Reading a nanobody interface on an HPt domain

The target is an HPt domain-containing protein from Alphaproteobacteria. The binding site is mostly helical, mixing nonpolar side chains with polar and positively charged ones.

Target sequence: MADPMLAFMSEPLVDSKRIAALQGVMKPDALHRTIDAFRTAIDDRAAEIEAAMATGQHTDAVRLSHSIKGVSVNFGASRLGAISSRMEALLNDGDIDTAATLVEGLVEISEQTAAALKQVQDELGSG

Starting nanobody sequence: QVQLQESGGGLVQPGGSLRLSCAASGTIFGLIYMGWYRQAPGKERELVASILYDIATKYAESVEGRFTISRDNVKNTLYLQMNSLKPEDTAMYYCRDEVSDSWGQGTQVTVSS

Predicted structure:
């Protein structure tokens, strides 16, 4: 059986070119605060998607997936954006069963993204 | 360069409501991470509410349940709906773009009987 997560592995957890662009226009303290807020938000929203899927609240899962997709572009979180986009599309098409197979991966990618961003923050220094 | 223009402040009786607006222009990435802050006479400026895109909001404990932060991407405008206002909410209210660390000039909210 093909691993359904393989399609997302071609995307990086964090696009270094996007982070570099943010560094070029943001003060270091603002960048750290903004990344902190993003890391917390994606962890919380991924947990909410998991709960929504488990309880049949698919409209909420669509809204949450759309939101994660949108914000991920801004921080170069390309892998998280990709799986969130796929989740949204499947749910909008009514393919709940396939969408459910992605939930564990979405939570895992969200955690990995938050950790990768923390590592980026540590490498940037506190200023 | 980022410019932020607050409006909607004024004088209101305790228990009343106001809606503050912050019109933004020149934002680097739109309204990604925005906040409302306030400063009462003799006090430090404090966070009232913040919003990250449409996925996270945060409120000061003193305003939770009474204030609501929101944004309108089409109008590029940030809002603060303030209900059940109390005299201790009296302050100058500032909009902040957390990404660019830019501030508006503020709008005064006065709650008095």
């Amino acid at each position: 059986m093909a691993d359904p997560m393989l399609a997302f592995m071609s995307e990086p957890l964090v696009d270094s070119k996007r982070i570099a662009a943010l560094q070029g226009v943001m003060k270091p303290d603002a960048l750290h605060r903004t990344i902190d807020a993003f890391r917390t938000a994606i962890d919380d929203r991924a947990a909410e998607i998991e709960a929504a899927m488990a309880t049949g609240q698919h409209t909420d899962a669509v809204r949450l997936s759309h939101s994660i997709k949108g914000v991920s572009v801004n921080f170069g979180a390309s892998r998280l954006g990709a799986i969130s986009s796929r989740m949204e599309a499947l749910l909008n098409d009514g393919d709940i069963d396939t969408a459910a197979t992605l939930v564990e991966g979405l939570v895992e990618i969200s955690e990995q993204t938050a950790a990768a961003l923390k590592q980026v923050q540590d490498e940037l220094g506190s200023g | 360069q980022v410019q932020l223009q607050e409006s909607g402040g004024g004088l209101v009786q305790p228990g009343g409501s106001l809606r503050l607006s912050c019109a933004a222009s020149g934002t680097i990435f739109g309204l990604i991470y925005m906040g409302w802050y306030r400063q009462a006479p003799g006090k430090e400026r404090e966070l009232v509410a913040s919003i990250l895109y449409d996925i996270a909001t945060k409120y000061a404990e003193s305003v939770e349940g009474r204030f609501t932060i929101s944004r309108d991407n089409v109008k590029n405008t940030l809002y603060l709906q303030m209900n059940s206002l109390k005299p201790e909410d009296t302050a100058m209210y500032y909009c902040r773009d957390e990404v660019s660390d830019s501030w508006g000039q503020g709008t005064q909210v006065t709650v008095s009987s």

Both chains are numbered sequentially, without an antibody numbering scheme. All structures and binding changes here are computed predictions rather than measurements. Each variant is built on, and compared with, the current lead, initially the starting nanobody. Mutations always belong to the binder.

Problem: Binder I55, in CDR2, lies against target A41, R45, S67 and V71 and makes a backbone hydrogen bond to R45. What does I55G do?

Solution: It is predicted to destabilize the complex greatly, and no reliable pose emerges. Glycine removes the nonpolar side chain and loosens the backbone, probably costing the loop an anchor.

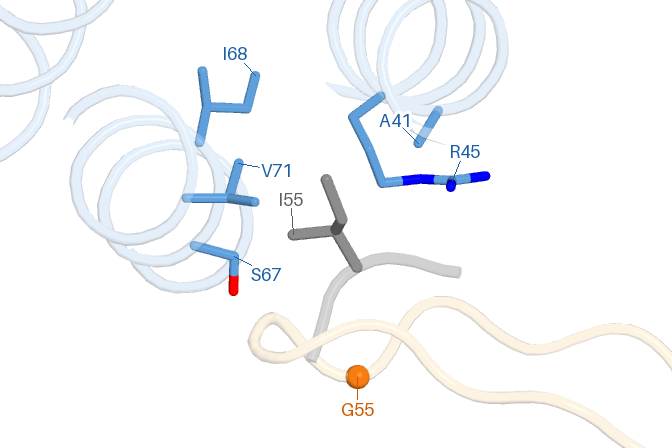
I55G laid onto the earlier pose near target A41, R45 and V71, with the old side chain gray, the new residue orange and target residues blue. Here and below, any dashes link polar atoms that lie close in one sampled model; only those that persist from model to model count as bonds in the text.

Problem: I55L/S100T alters that same isoleucine and a CDR3 serine with no lasting target contact. How does it fare?

Solution: Predicted binding is essentially unchanged, so the lead stays. L55 keeps the old contacts and adds target F38 and I68, T100 remains unengaged, and binder I28 loses target V25. Leucine apparently fills the space about as well as isoleucine.

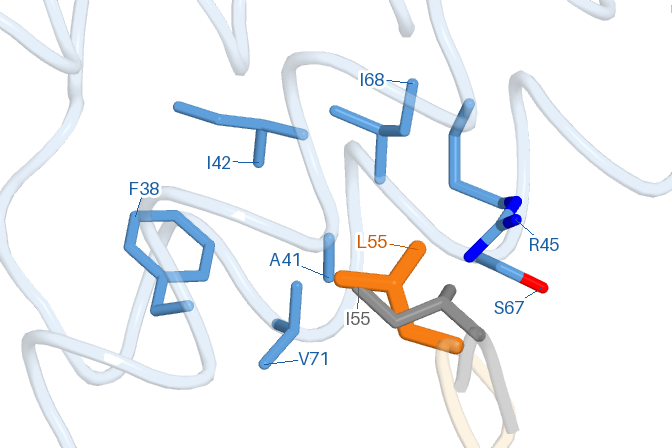
I55L among target F38, A41, R45, I68 and V71.

Problem: Binder Y53, in CDR2, rests on target G70 and V71, while D101, in CDR3, forms a salt bridge with target K27. What follows from Y53K/D101R?

Solution: The variant ranks far worse and cannot be placed with confidence. Losing the ring could hurt, as could putting a positive charge beside K27, and the pair does not separate these effects.

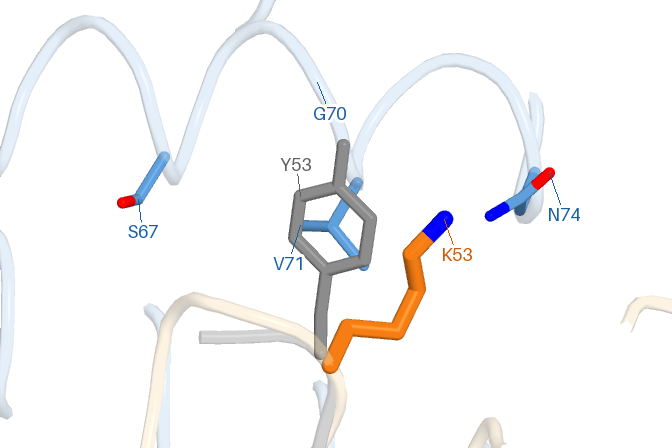
Y53K near target G70, V71 and N74.

Problem: In CDR1, F29 contacts target R18 and L22, and Y33 contacts target T34 and A37. What about F29Y/Y33E?

Solution: Predicted binding is sharply reduced, with no dependable pose. Both mutations add polarity where rings meet the target, so either may carry a cost for shedding water.

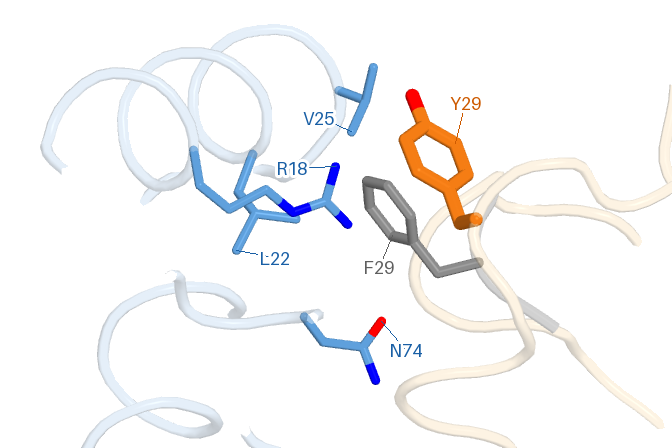
F29Y near target R18, L22 and V25.

Problem: Binder A56, in CDR2, only grazes target A41 and R45. What happens with A56I?

Solution: This mutation is expected to hurt. I56 merely brushes R45, and although binder Y53 gains target N74, neighboring I55 loses both A41 and its hydrogen bond to R45. The branched side chain seems to nudge I55 out of place.

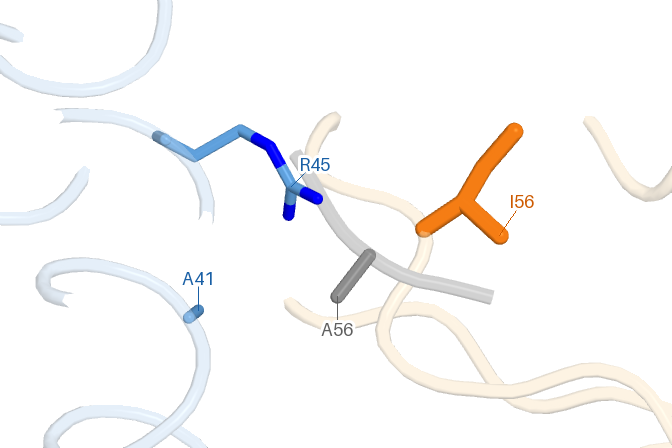
A56I beside target A41 and R45.

Problem: Binder L52, in CDR2, sits against target A37 and F38, near I55's contacts around A41 and V71. How does L52G/I55V compare?

Solution: By the model it is much less likely to bind, and its pose is uncertain. Both side chains shrink, plausibly leaving the nonpolar patch underfilled.

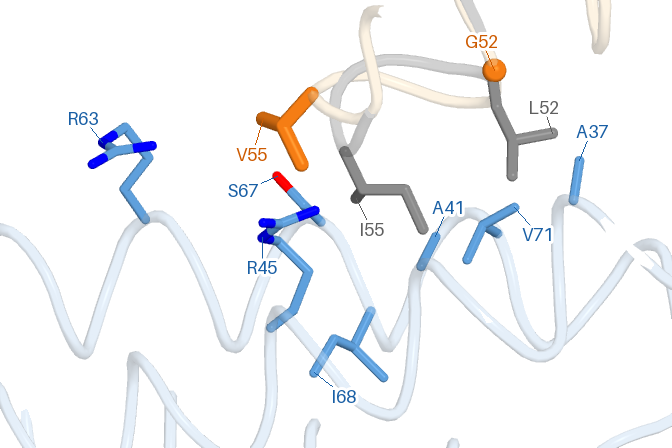
L52G/I55V laid onto the earlier pose near target A37, A41, R45 and V71.

Problem: Binder I32, in CDR1, touches target N74 and F75, and E98, in CDR3, forms a salt bridge with target R33. What does I32T/E98Q do?

Solution: It ranks much worse, without a trustworthy pose. Threonine offers less nonpolar surface and glutamine lacks the charge that pairs with R33, so either loss could be responsible.

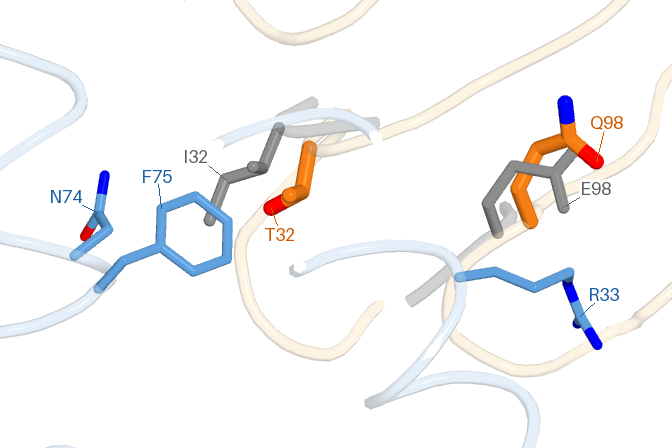
I32T/E98Q with target R33, N74 and F75.

Problem: I32L/A56S changes the isoleucine against target N74 and F75 and the alanine skimming A41 and R45. What is the result?

Solution: The pair is predicted to stabilize the complex greatly and becomes the current lead. L32 and S56 meet the same residues as their predecessors, so the contacts do not explain the gain. Leucine's different branching may fit better, or serine may suit the interface edge, but neither can be credited alone.

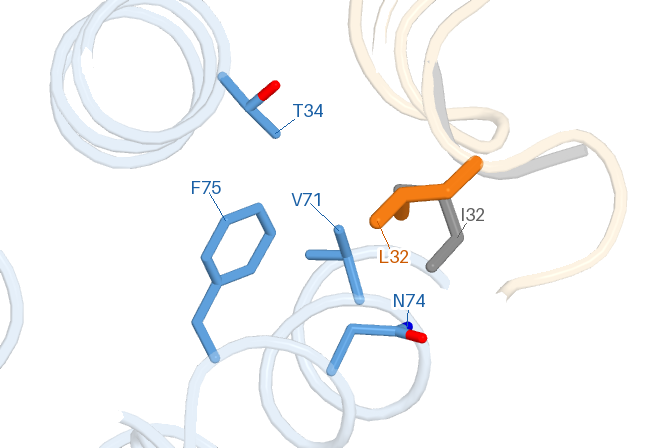
I32L near target V71, N74 and F75.

Problem: Binder V99, in CDR3, leans on target M26. How does V99F fare?

Solution: Predicted binding drops steeply, even though F99 keeps M26 and also reaches target L22. The ring may be too bulky to sit comfortably, a reminder that extra contact need not mean better fit.

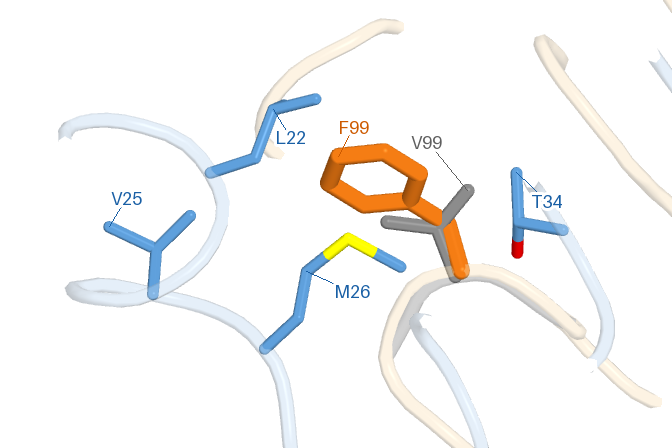
V99F near target L22, V25 and M26.

Problem: What does Y53L do to the position where tyrosine covers target G70 and V71?

Solution: The variant ranks far worse, and the model finds no convincing pose. Nonpolar character alone seems insufficient here, perhaps because leucine lacks tyrosine's reach, flat face and polar tip.

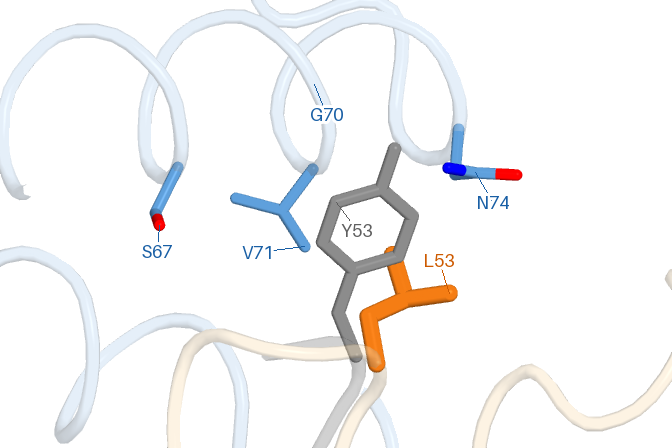
Y53L near target G70, V71 and N74.

Problem: I55L/S56K replaces the isoleucine against target A41, R45, S67 and V71 and the serine lightly touching A41 and R45. What happens?

Solution: It is expected to hurt badly. L55 keeps its contacts and adds target I68, while K56 meets A41 and forms a salt bridge with target D44. Since I55L was tolerated in an earlier pair, suspicion falls on lysine, whose length and charge near R45 may outweigh the bridge.

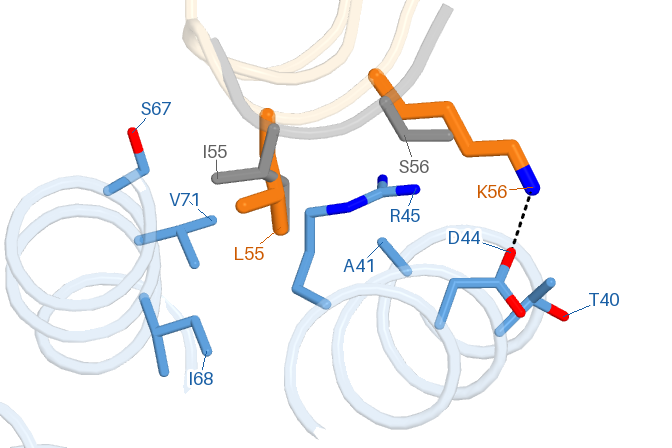
I55L/S56K near target A41, D44, R45 and I68.

Problem: In CDR3, R96 lies near the like charge of target R33, and V99 touches target M26. What about R96Y/V99E?

Solution: Predicted binding is greatly reduced. Y96 makes no stable contact, E99 stays against M26, and binder I28 and Y33 lose target V25 and A37 respectively. A charge against methionine may cost more than relieving the repulsion gains, though R96 might also support the loop.

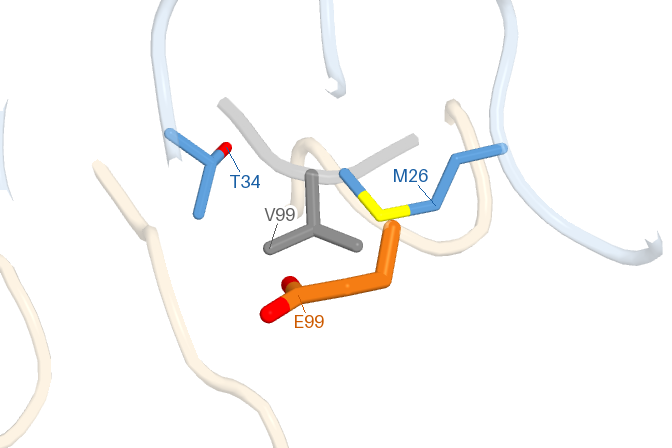
V99E near target M26 and T34.

Problem: Binder I28, in CDR1, touches target V25, and V99 touches M26. How does I28V/V99Y rank?

Solution: It ranks far below the lead. V28 loses steady contact, Y99 meets L22 and M26, and binder I55 loses target V71. The resemblance to V99F suggests that a ring at 99 is again the trouble, though V28 may contribute.

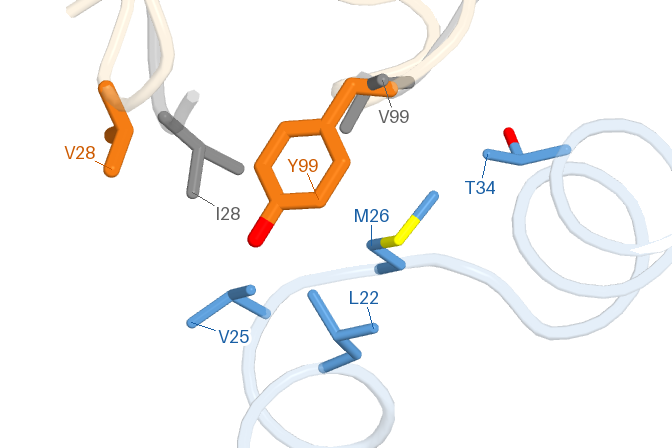
I28V/V99Y near target L22, V25 and M26.

Problem: Binder L32 contacts target N74 and F75, and L52 contacts A37 and F38. What follows from L32I/L52Y?

Solution: The model finds binding much less likely and settles on no clear pose. Tyrosine may crowd the space at 52, and restoring isoleucine at 32 may undo some of the earlier gain.

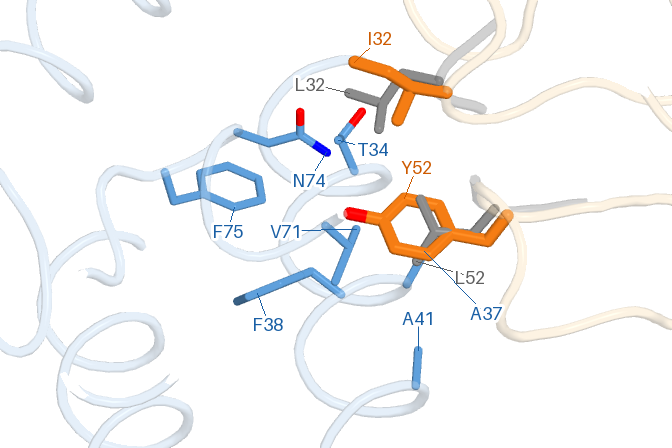
L32I/L52Y near target A37, F38, N74 and F75.

Problem: What does I28K do where isoleucine meets target V25?

Solution: Predicted binding is about the same, and the lead is kept. K28 still touches V25, and binder L52 gains target F75. Lysine's carbon chain can probably supply the contact while its charge stays in water.

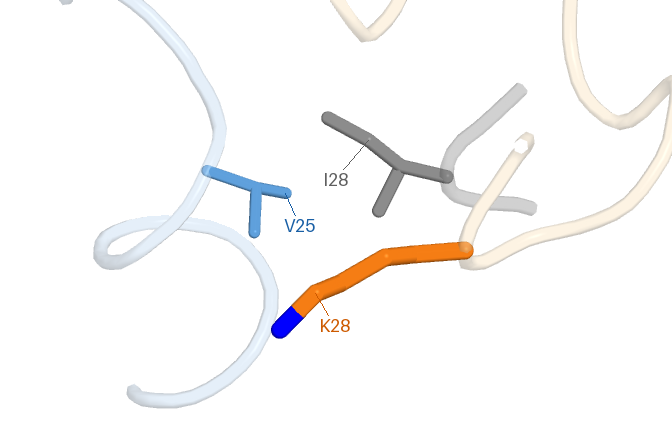
I28K beside target V25.

Problem: And what of I28T, at that same contact with target V25?

Solution: It ranks level with the lead, which again stays. T28 has no persistent target contact, suggesting that this position contributes little.

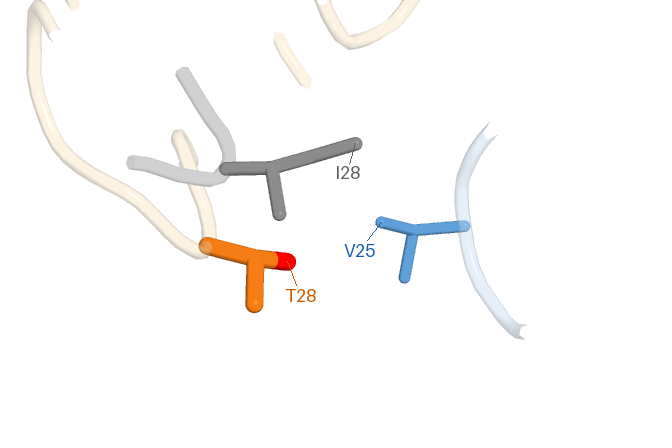
I28T beside target V25.

Problem: L32Y/S56A alters the leucine against target N74 and F75 and the serine grazing A41 and R45. How does it compare?

Solution: It is predicted to destabilize the complex. Y32 loses steady contact while A56 still grazes its neighbors. Binder L31 takes over N74 and F75 and F29 gains target A21, but Y53 loses G70 and I55 loses V71. The ring may force a rearrangement, though losing serine could matter too.

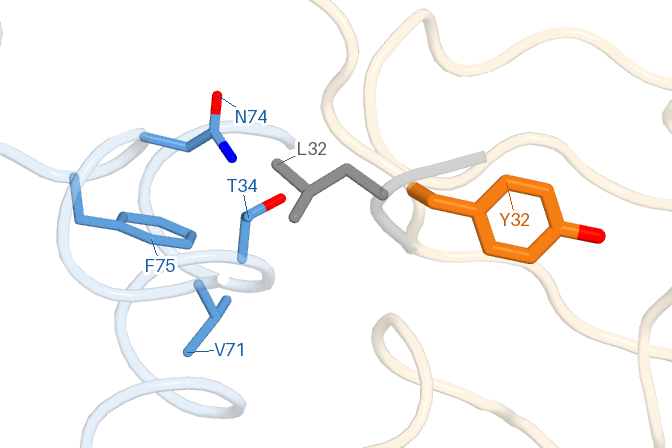
L32Y near target V71, N74 and F75.

Problem: Binder Y53 still rests on target G70 and V71. What does Y53R do?

Solution: Predicted binding is improved, and this variant becomes the current lead. R53 keeps both contacts and adds hydrogen bonds to the G70 backbone and to target N74. Like tyrosine, and unlike leucine or lysine, arginine carries a flat group with a polar edge, which probably suits this surface.

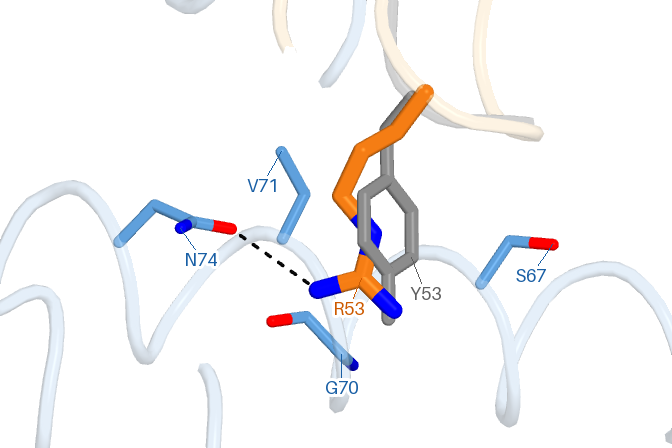
R53 from the Y53R mutation near target G70, V71 and N74.

The best design overall carries I32L/Y53R/A56S. It ranks far better than the start and has a confidently predicted interface.

Final nanobody sequence: QVQLQESGGGLVQPGGSLRLSCAASGTIFGLLYMGWYRQAPGKERELVASILRDISTKYAESVEGRFTISRDNVKNTLYLQMNSLKPEDTAMYYCRDEVSDSWGQGTQVTVSS

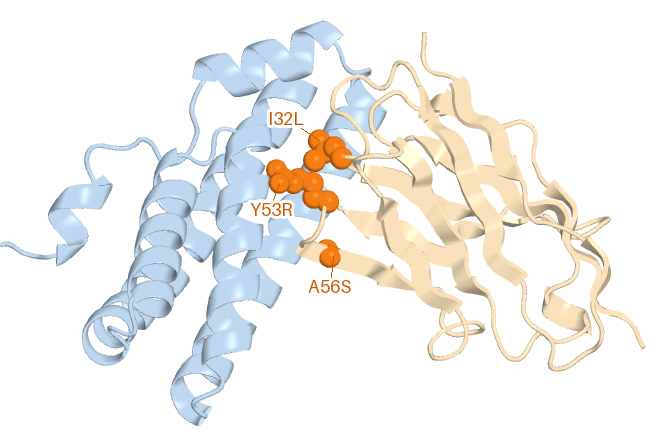
The final complex, with the target pale blue, the binder pale orange and side chains that differ from the start as orange spheres.

The predictions favor a binder whose CDR2 fills the target's nonpolar patch: leucine at 52 against A37, F38 and F75, and isoleucine at 55, or possibly leucine, against A41, R45, I68 and V71. Position 53 does best with arginine hydrogen bonding to target G70 and N74, while binder D54 bonds to target S67. Leucine at 32 and a small serine at 56 are favored as a pair.

Around this core, the predictions support keeping compact, nonpolar V99 against target M26, the rings of F29 and Y33, and acidic E98 and D101, which both pair with target R33 in the final model. The evidence for those rings and acids comes only from paired mutations. Position 28 is tolerant. The changes to avoid are shrinking 55, leucine at 53, bulk at 56 and a ring or, probably, a charge at 99, even when they offer a new contact.